# Designing a minibinder against a stress-response A/B barrel protein

The target was a stress-response A/B barrel domain-containing protein from unclassified Acidobacteriota.

Target sequence: MIQHIVLFTPKADLPAATRQAFAGHVTDTLAASPAISRYTVGRRVDIDAGYQRSAGDKVYEYAAVLEFDDRDRLIAYLNDPTHARLGNAFWEYCESCVVCEVDLSAPLV

Starting binder: MEETVFHIFFKSEKAKNDLLEFLKKNIKSFEILKEEEKFLKFSLPSEDIKDFHNKMVSQKDEKGQSMLDRLHIGANLIEWRKRPKKSQ

Predicted starting complex, target first:
Amino acid sequence: MIQHIVLFTPKADLPAATRQAFAGHVTDTLAASPAISRYTVGRRVDIDAGYQRSAGDKVYEYAAVLEFDDRDRLIAYLNDPTHARLGNAFWEYCESCVVCEVDLSAPLV
Amino acid sequence: MEETVFHIFFKSEKAKNDLLEFLKKNIKSFEILKEEEKFLKFSLPSEDIKDFHNKMVSQKDEKGQSMLDRLHIGANLIEWRKRPKKSQ
Repeated sequence: MIQHIVLFTPKADLPAATRQAFAGHVTDTLAASPAISRYTVGRRVDIDAGYQRSAGDKVYEYAAVLEFDDRDRLIAYLNDPTHARLGNAFWEYCESCVVCEVDLSAPLV
Repeated sequence: MEETVFHIFFKSEKAKNDLLEFLKKNIKSFEILKEEEKFLKFSLPSEDIKDFHNKMVSQKDEKGQSMLDRLHIGANLIEWRKRPKKSQ
């Protein structure tokens, strides 16, 4: 079981209609992708714990967490043309992004 | 002029070298800012990012894997950020 984790920040100057279309593109792609077992997309929660001062400028507005049964499902998603179109939208509309994959089935040690 | 800066932490030196070889072979305008055994920092003009992504996805190896697939498999973390570049 693999999680594909994406933290991202859209451009601050994005017109409202464009930002809405981008958000819809994200959710439509994730909902339509047969390789994804489950997903969540959410906005950043501001917690009064000083985390922003410790992180400096590395603050992301959204997180998407995608779950795949195995590596082959992740590869199928990455090869899907709908993913390629979503990737181009990320490049166009976001100012920053970070991606990692974690294995939920592996022992921590 | 805007550039996109990538910070990529790799699982192996081979995975880093695969991306580096791809950049040298296919990408016209990039700059290596820092290189370590399992780490690469590089930049592209932001206007070139769509072409970069299209090249990353369009060429498949004999297993049907693109360079984009191999990057996601071979990296521990991929970060990119846009920044202004001082030049005309």

Nobody measured binding here: every structure and outcome came from a prediction model.

## Variant 1: K50I/Q65I/S66A/L77M

With K50I/Q65I/S66A/L77M built in, the binder was predicted to be a looser partner than the starting design, which remained the reference. Binder K50, in helix 2, had formed a salt bridge with target E92, which uncharged isoleucine only grazed. That loss may have contributed, though it was not tested alone. The two loop replacements made little contact, and M77 lay against target V98 as leucine had.

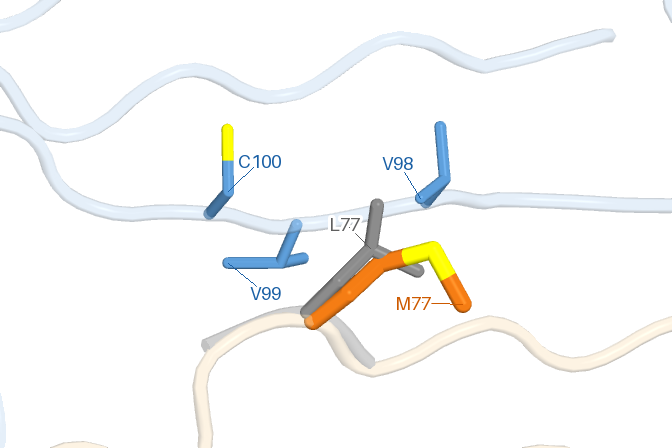
L77M beside target V98, V99 and C100, with the old side chain in gray, the new one in orange and target residues in blue. Here and below, any dashes link polar atoms that lie close in one sampled model; only those that persist from model to model count as bonds in the text.

## Variant 2: I73T/I78M/W80F/R81D

The model said I73T/I78M/W80F/R81D weakened the interface, so the reference stayed. In binder strand 4, M78 and F80 kept the backbone hydrogen bonds to target V99 and C97, while T73 in helix 3 still touched target I75. D81 lost arginine's hydrogen bond to target Y60. Smaller side chains at 73 and 80 may have covered the hydrophobic surface less well, but no single cause could be separated out.

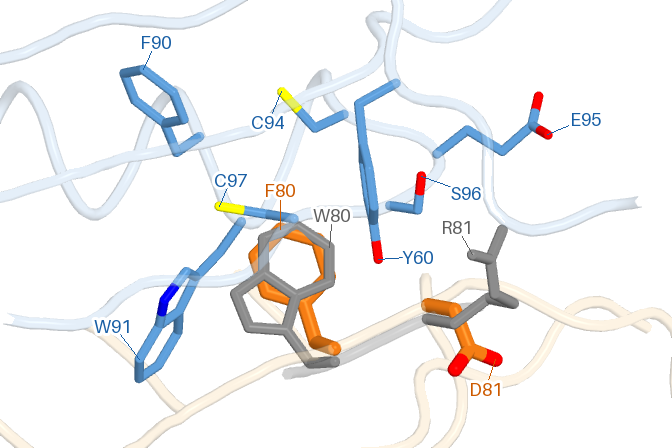
W80F and R81D with target Y60, F90, W91, S96 and C97.

## Variant 3: K82R

K82R was classed as affinity-reducing in the prediction and was dropped. At the end of strand 4, arginine repeated lysine's hydrogen bonds to the backbone of target W91, C94 and E95, and sat similarly close to the like-charged target K11. Binder H72 lost a hydrogen bond to target E101, but the contacts offered no clear explanation.

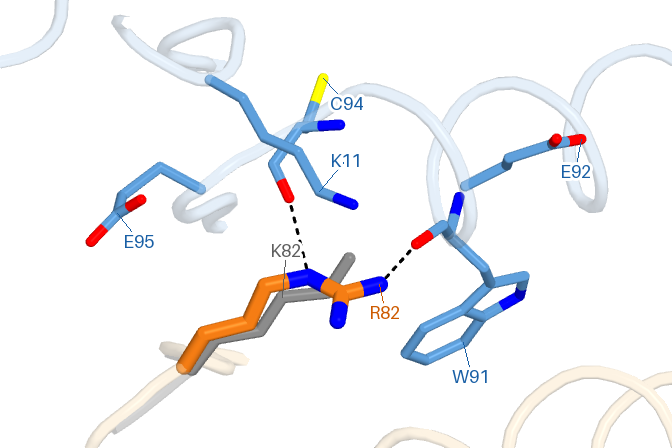
K82R among target K11, W91, C94 and E95.

## Variant 4: K82M

Against the target, K82M was computed to perform on par with the reference and was not kept. Methionine gave up the side-chain hydrogen bonds, but rested against target W91 and E95 and preserved the backbone pairing with E95. It also removed the positive charge near target K11, so gains and losses may have cancelled.

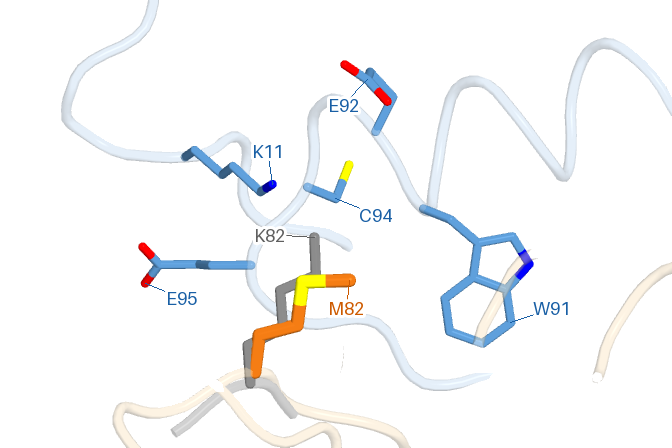
K82M with target K11, W91, C94 and E95.

## Variant 5: D69V

Grafting D69V onto the reference greatly improved its predicted grip, and this variant became the new reference. In binder helix 3, aspartate had hydrogen-bonded to target N79. Valine instead nestled against target L78 and N79, and binder V57 picked up a contact with target A84.

This replacement was made alone, so the credit was its own. Burying a carboxylate means stripping away its water, and a small nonpolar group beside leucine was probably worth more than the lost hydrogen bond.

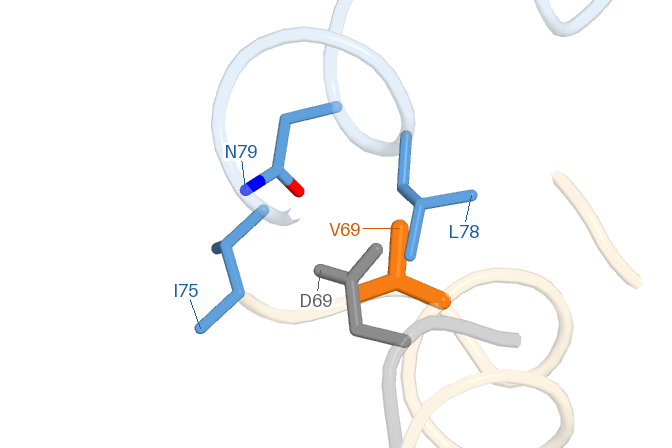
D69V facing target I75, L78 and N79.

## Variant 6: I49L/F52R/V57Q/A75Q

Once I49L/F52R/V57Q/A75Q was assessed, the modelled binder underperformed the reference, which was retained. Binder Q57 added a hydrogen bond to the backbone of target L78, and Q75 added one to target E101. L49 still touched target W91, while R52, like the phenylalanine before it, only brushed that ring. However, binder H53 lost contacts with target A84 and N88, so the new bonds may have come at the cost of helix 2's fit.

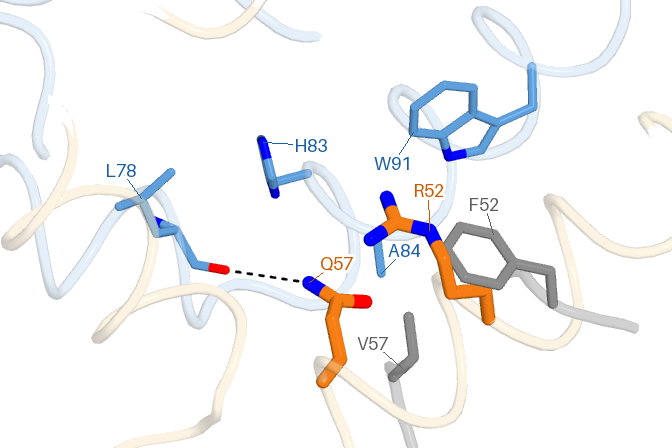
V57Q and F52R near target L78, H83, A84 and W91.

## Variant 7: K25S/L44I/R81H/K82R

With K25S/L44I/R81H/K82R engineered in, the binder was expected to be an essentially unchanged partner, and the reference stood. Binder positions 25 and 44 had no lasting target contact. H81 kept touching target S96, shedding arginine's hydrogen bonds to target D57 and Y60 along with its charge near target K58. R82 kept most of lysine's contacts. K82R had been unfavorable alone, so either the background mattered or another replacement offset it.

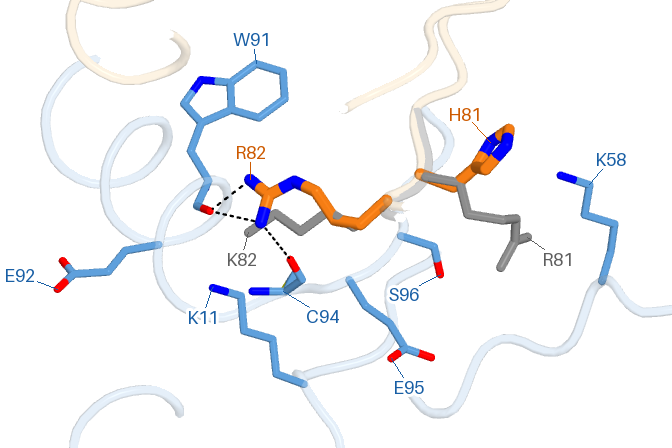
K82R and R81H with target K11, K58, W91, E95 and S96.

## Variant 8: F6I/K50Q/L68A/L77K

According to the model, F6I/K50Q/L68A/L77K left the interface about as strong, and it was not carried forward. Binder I6 still reached target W91, and K77 lay against target V98, plausibly using its hydrocarbon stem. A68 gave up only marginal contacts. K50 had no salt bridge to lose in this reference, and glutamine there hydrogen-bonded to the backbone of target N88.

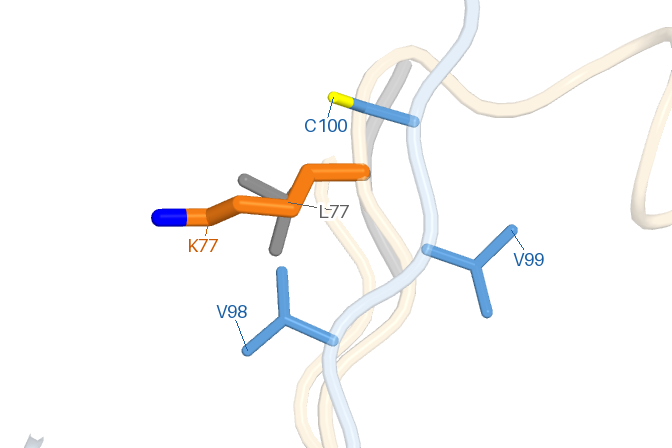
L77K alongside target V98, V99 and C100.

## Variant 9: K50F/Q65I/H72I/R81H

The prediction classed K50F/Q65I/H72I/R81H as affinity-enhancing, and it became the reference. Where binder K50 had only skimmed target N88, phenylalanine lay across N88, W91 and E92. I72 replaced histidine with a nonpolar group against target L78, and H81 again left only the contact with target S96. I65 made glancing contacts, while the backbone of its loop neighbors G64 and S66 gained hydrogen bonds to target N79.

Better hydrophobic coverage was a plausible reason, but none of these replacements was tested alone.

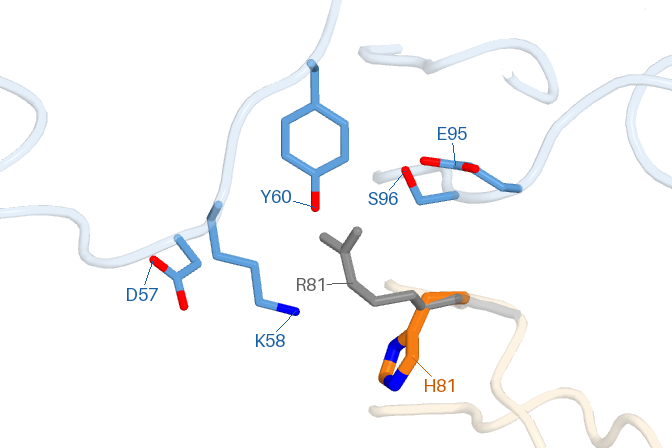
R81H near target D57, K58, Y60 and S96.

## Variant 10: L20I

In the computed complex, L20I performed on par with the reference and was not adopted. Neither side chain at this position in binder helix 1 made a persistent target contact, so the conservative swap apparently had little to disturb.

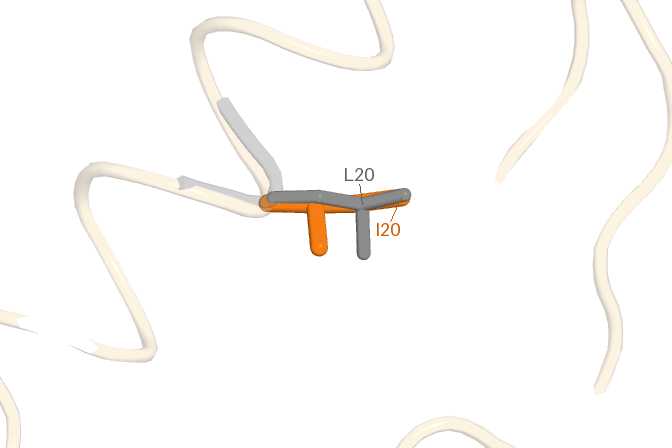
L20I, with no target residue close enough to be drawn.

## Variant 11: N54D/V69E/I72T/N76Q

Grafting on N54D/V69E/I72T/N76Q sharply loosened the predicted grip, leaving the reference in place. Binder E69 kept valine's contact with target I75 but lost L78 and N79, and T72 put a smaller, more polar group against L78. Positions 54 and 76 had been marginal to begin with. Contacts from helix 2 to target A84 and N88 also disappeared. Returning an acid to position 69 was a likely contributor, given the earlier gain from removing one.

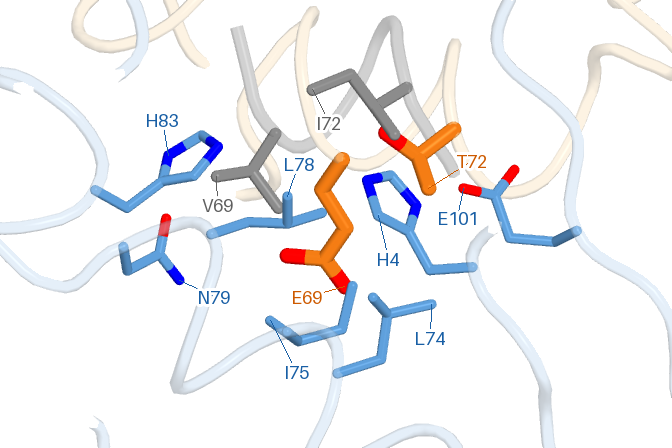
I72T and V69E with target I75, L78 and N79.

## Variant 12: S66N/V69I/I73V/W80R

When S66N/V69I/I73V/W80R was assessed, the binder fell far short of the reference in the prediction and was discarded. Binder W80 had nestled among target F90, W91, C94, S96 and C97. Arginine hydrogen-bonded to the backbone of F90 but covered only W91 and C97, probably a poor trade on so hydrophobic a patch. Meanwhile, I69 lost target I75 and L78, V73 lost I75, and the loop carrying N66 lost its hydrogen bonds to target N79.

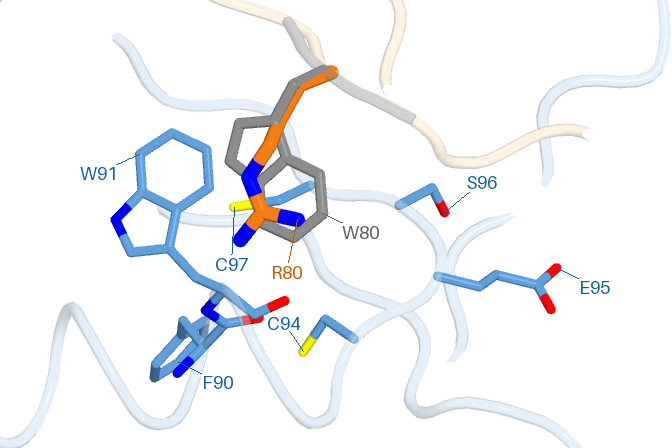
W80R among target F90, W91, C94, S96 and C97.

## Variant 13: V69E/I72L/I78L/E79A

With V69E/I72L/I78L/E79A installed, the binder was predicted to be a much looser partner, so the reference held. Binder E69 again lost target L78, and the loop's hydrogen bonds to target N79 vanished. Binder A79 could not keep glutamate's salt bridge with target K58. The two leucine replacements preserved their predecessors' contacts, which pointed suspicion at the charge changes without separating them.

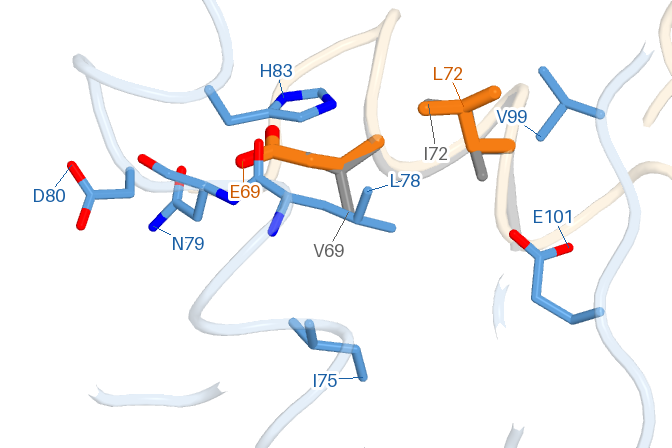
V69E and I72L near target I75, L78 and N79.

## Variant 14: T4L/F6V/H53S/V69L

The model said T4L/F6V/H53S/V69L greatly weakened the interface, and the reference was kept. Binder H53 had lain against target G87, N88 and W91 while hydrogen-bonding to W91 and the backbone of A84. Serine bonded to N88 and W91 but covered only W91, perhaps leaving a gap. In strand 1, L4 gained contact with W91 as V6 lost it. L69 lost target N79, hinting that hydrophobicity alone was insufficient there.

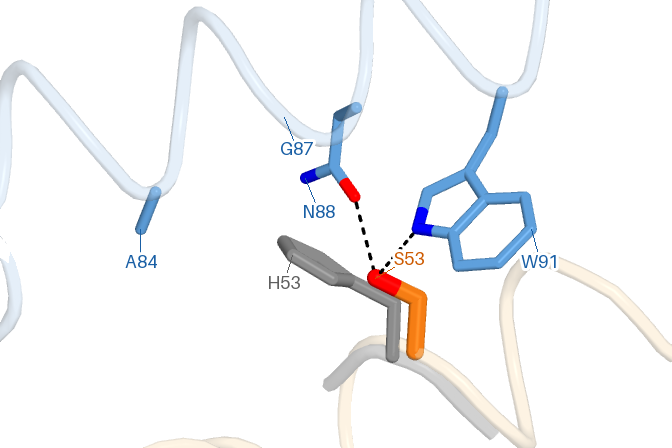
H53S with target A84, G87, N88 and W91.

## Variant 15: I49L/H53Y/I73V/K82Y

I49L/H53Y/I73V/K82Y was classed as strongly affinity-reducing by the model and was not kept. Binder Y53 covered target A84, G87, N88 and W91, but hydrogen-bonded to target H83 in place of A84 and W91. The larger ring may have shifted the fit, since the loop's bonds to target N79 also disappeared. L49 kept its contact with W91, V73 again lost target I75, and Y82 lost lysine's side-chain hydrogen bonds.

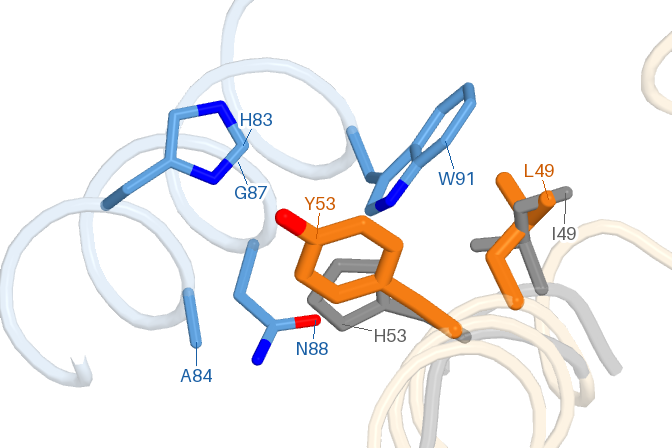
H53Y and I49L beside target H83, A84, G87, N88 and W91.

## Variant 16: H53E/N76M/H81Y/K82W

Against the target, H53E/N76M/H81Y/K82W was computed to perform far worse than the reference and was dropped. Binder E53 held on to target W91 but lost A84, G87 and N88, suggesting that glutamate could not substitute for the ring. W82 kept the backbone pairing with target E95 without lysine's side-chain bonds. M76 remained marginal, and Y81 still touched target S96.

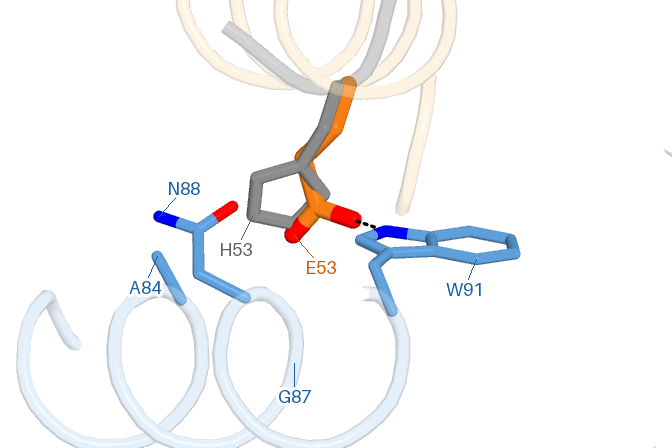
H53E facing target A84, G87, N88 and W91.

## What this target wants

The best design was variant 9, carrying K50F/Q65I/D69V/H72I/R81H. It was predicted to bind far better than the start, with a confidently modelled interface.

Final binder: MEETVFHIFFKSEKAKNDLLEFLKKNIKSFEILKEEEKFLKFSLPSEDIFDFHNKMVSQKDEKGISMLVRLIIGANLIEWHKRPKKSQ

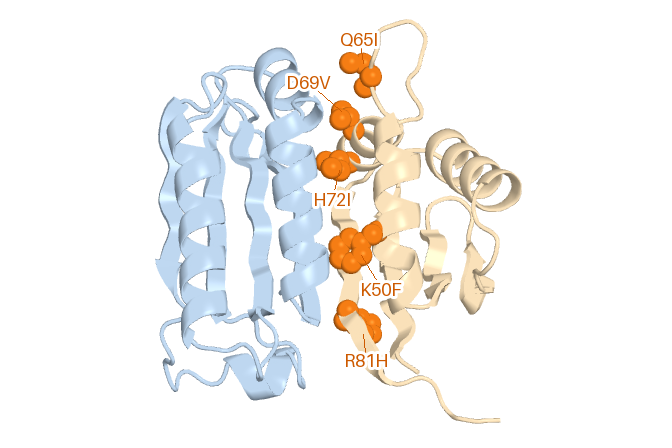
The whole final complex, with the target in pale blue, the binder in pale orange and side chains that differ from the start as orange spheres.

The predictions favored a binder strand paired with the target's, through backbone bonds from binder 78, 80 and 82 to target V99, C97 and E95. Along it, the best design kept tryptophan at 80, against target F90 and W91, and glutamate at 79, opposite target K58. Position 82 tolerated methionine as well as lysine.

Around target I75, L78 and N79, they favored nonpolar side chains: valine at binder 69, the only gain traced to a single replacement, with isoleucines at 72 and 73. Near target N88 and W91, they favored histidine at binder 53, which combined a ring with hydrogen bonding, supported by hydrophobic residues at 6, 49 and 50.

The predictions argued most clearly against an acid at binder 69. Larger hydrophobics at 69, smaller residues at 73, and replacements of H53, E79 or W80 also fared poorly, though always in combination with other changes. Extra hydrogen bonds were no guarantee of a gain where close nonpolar contact was lost.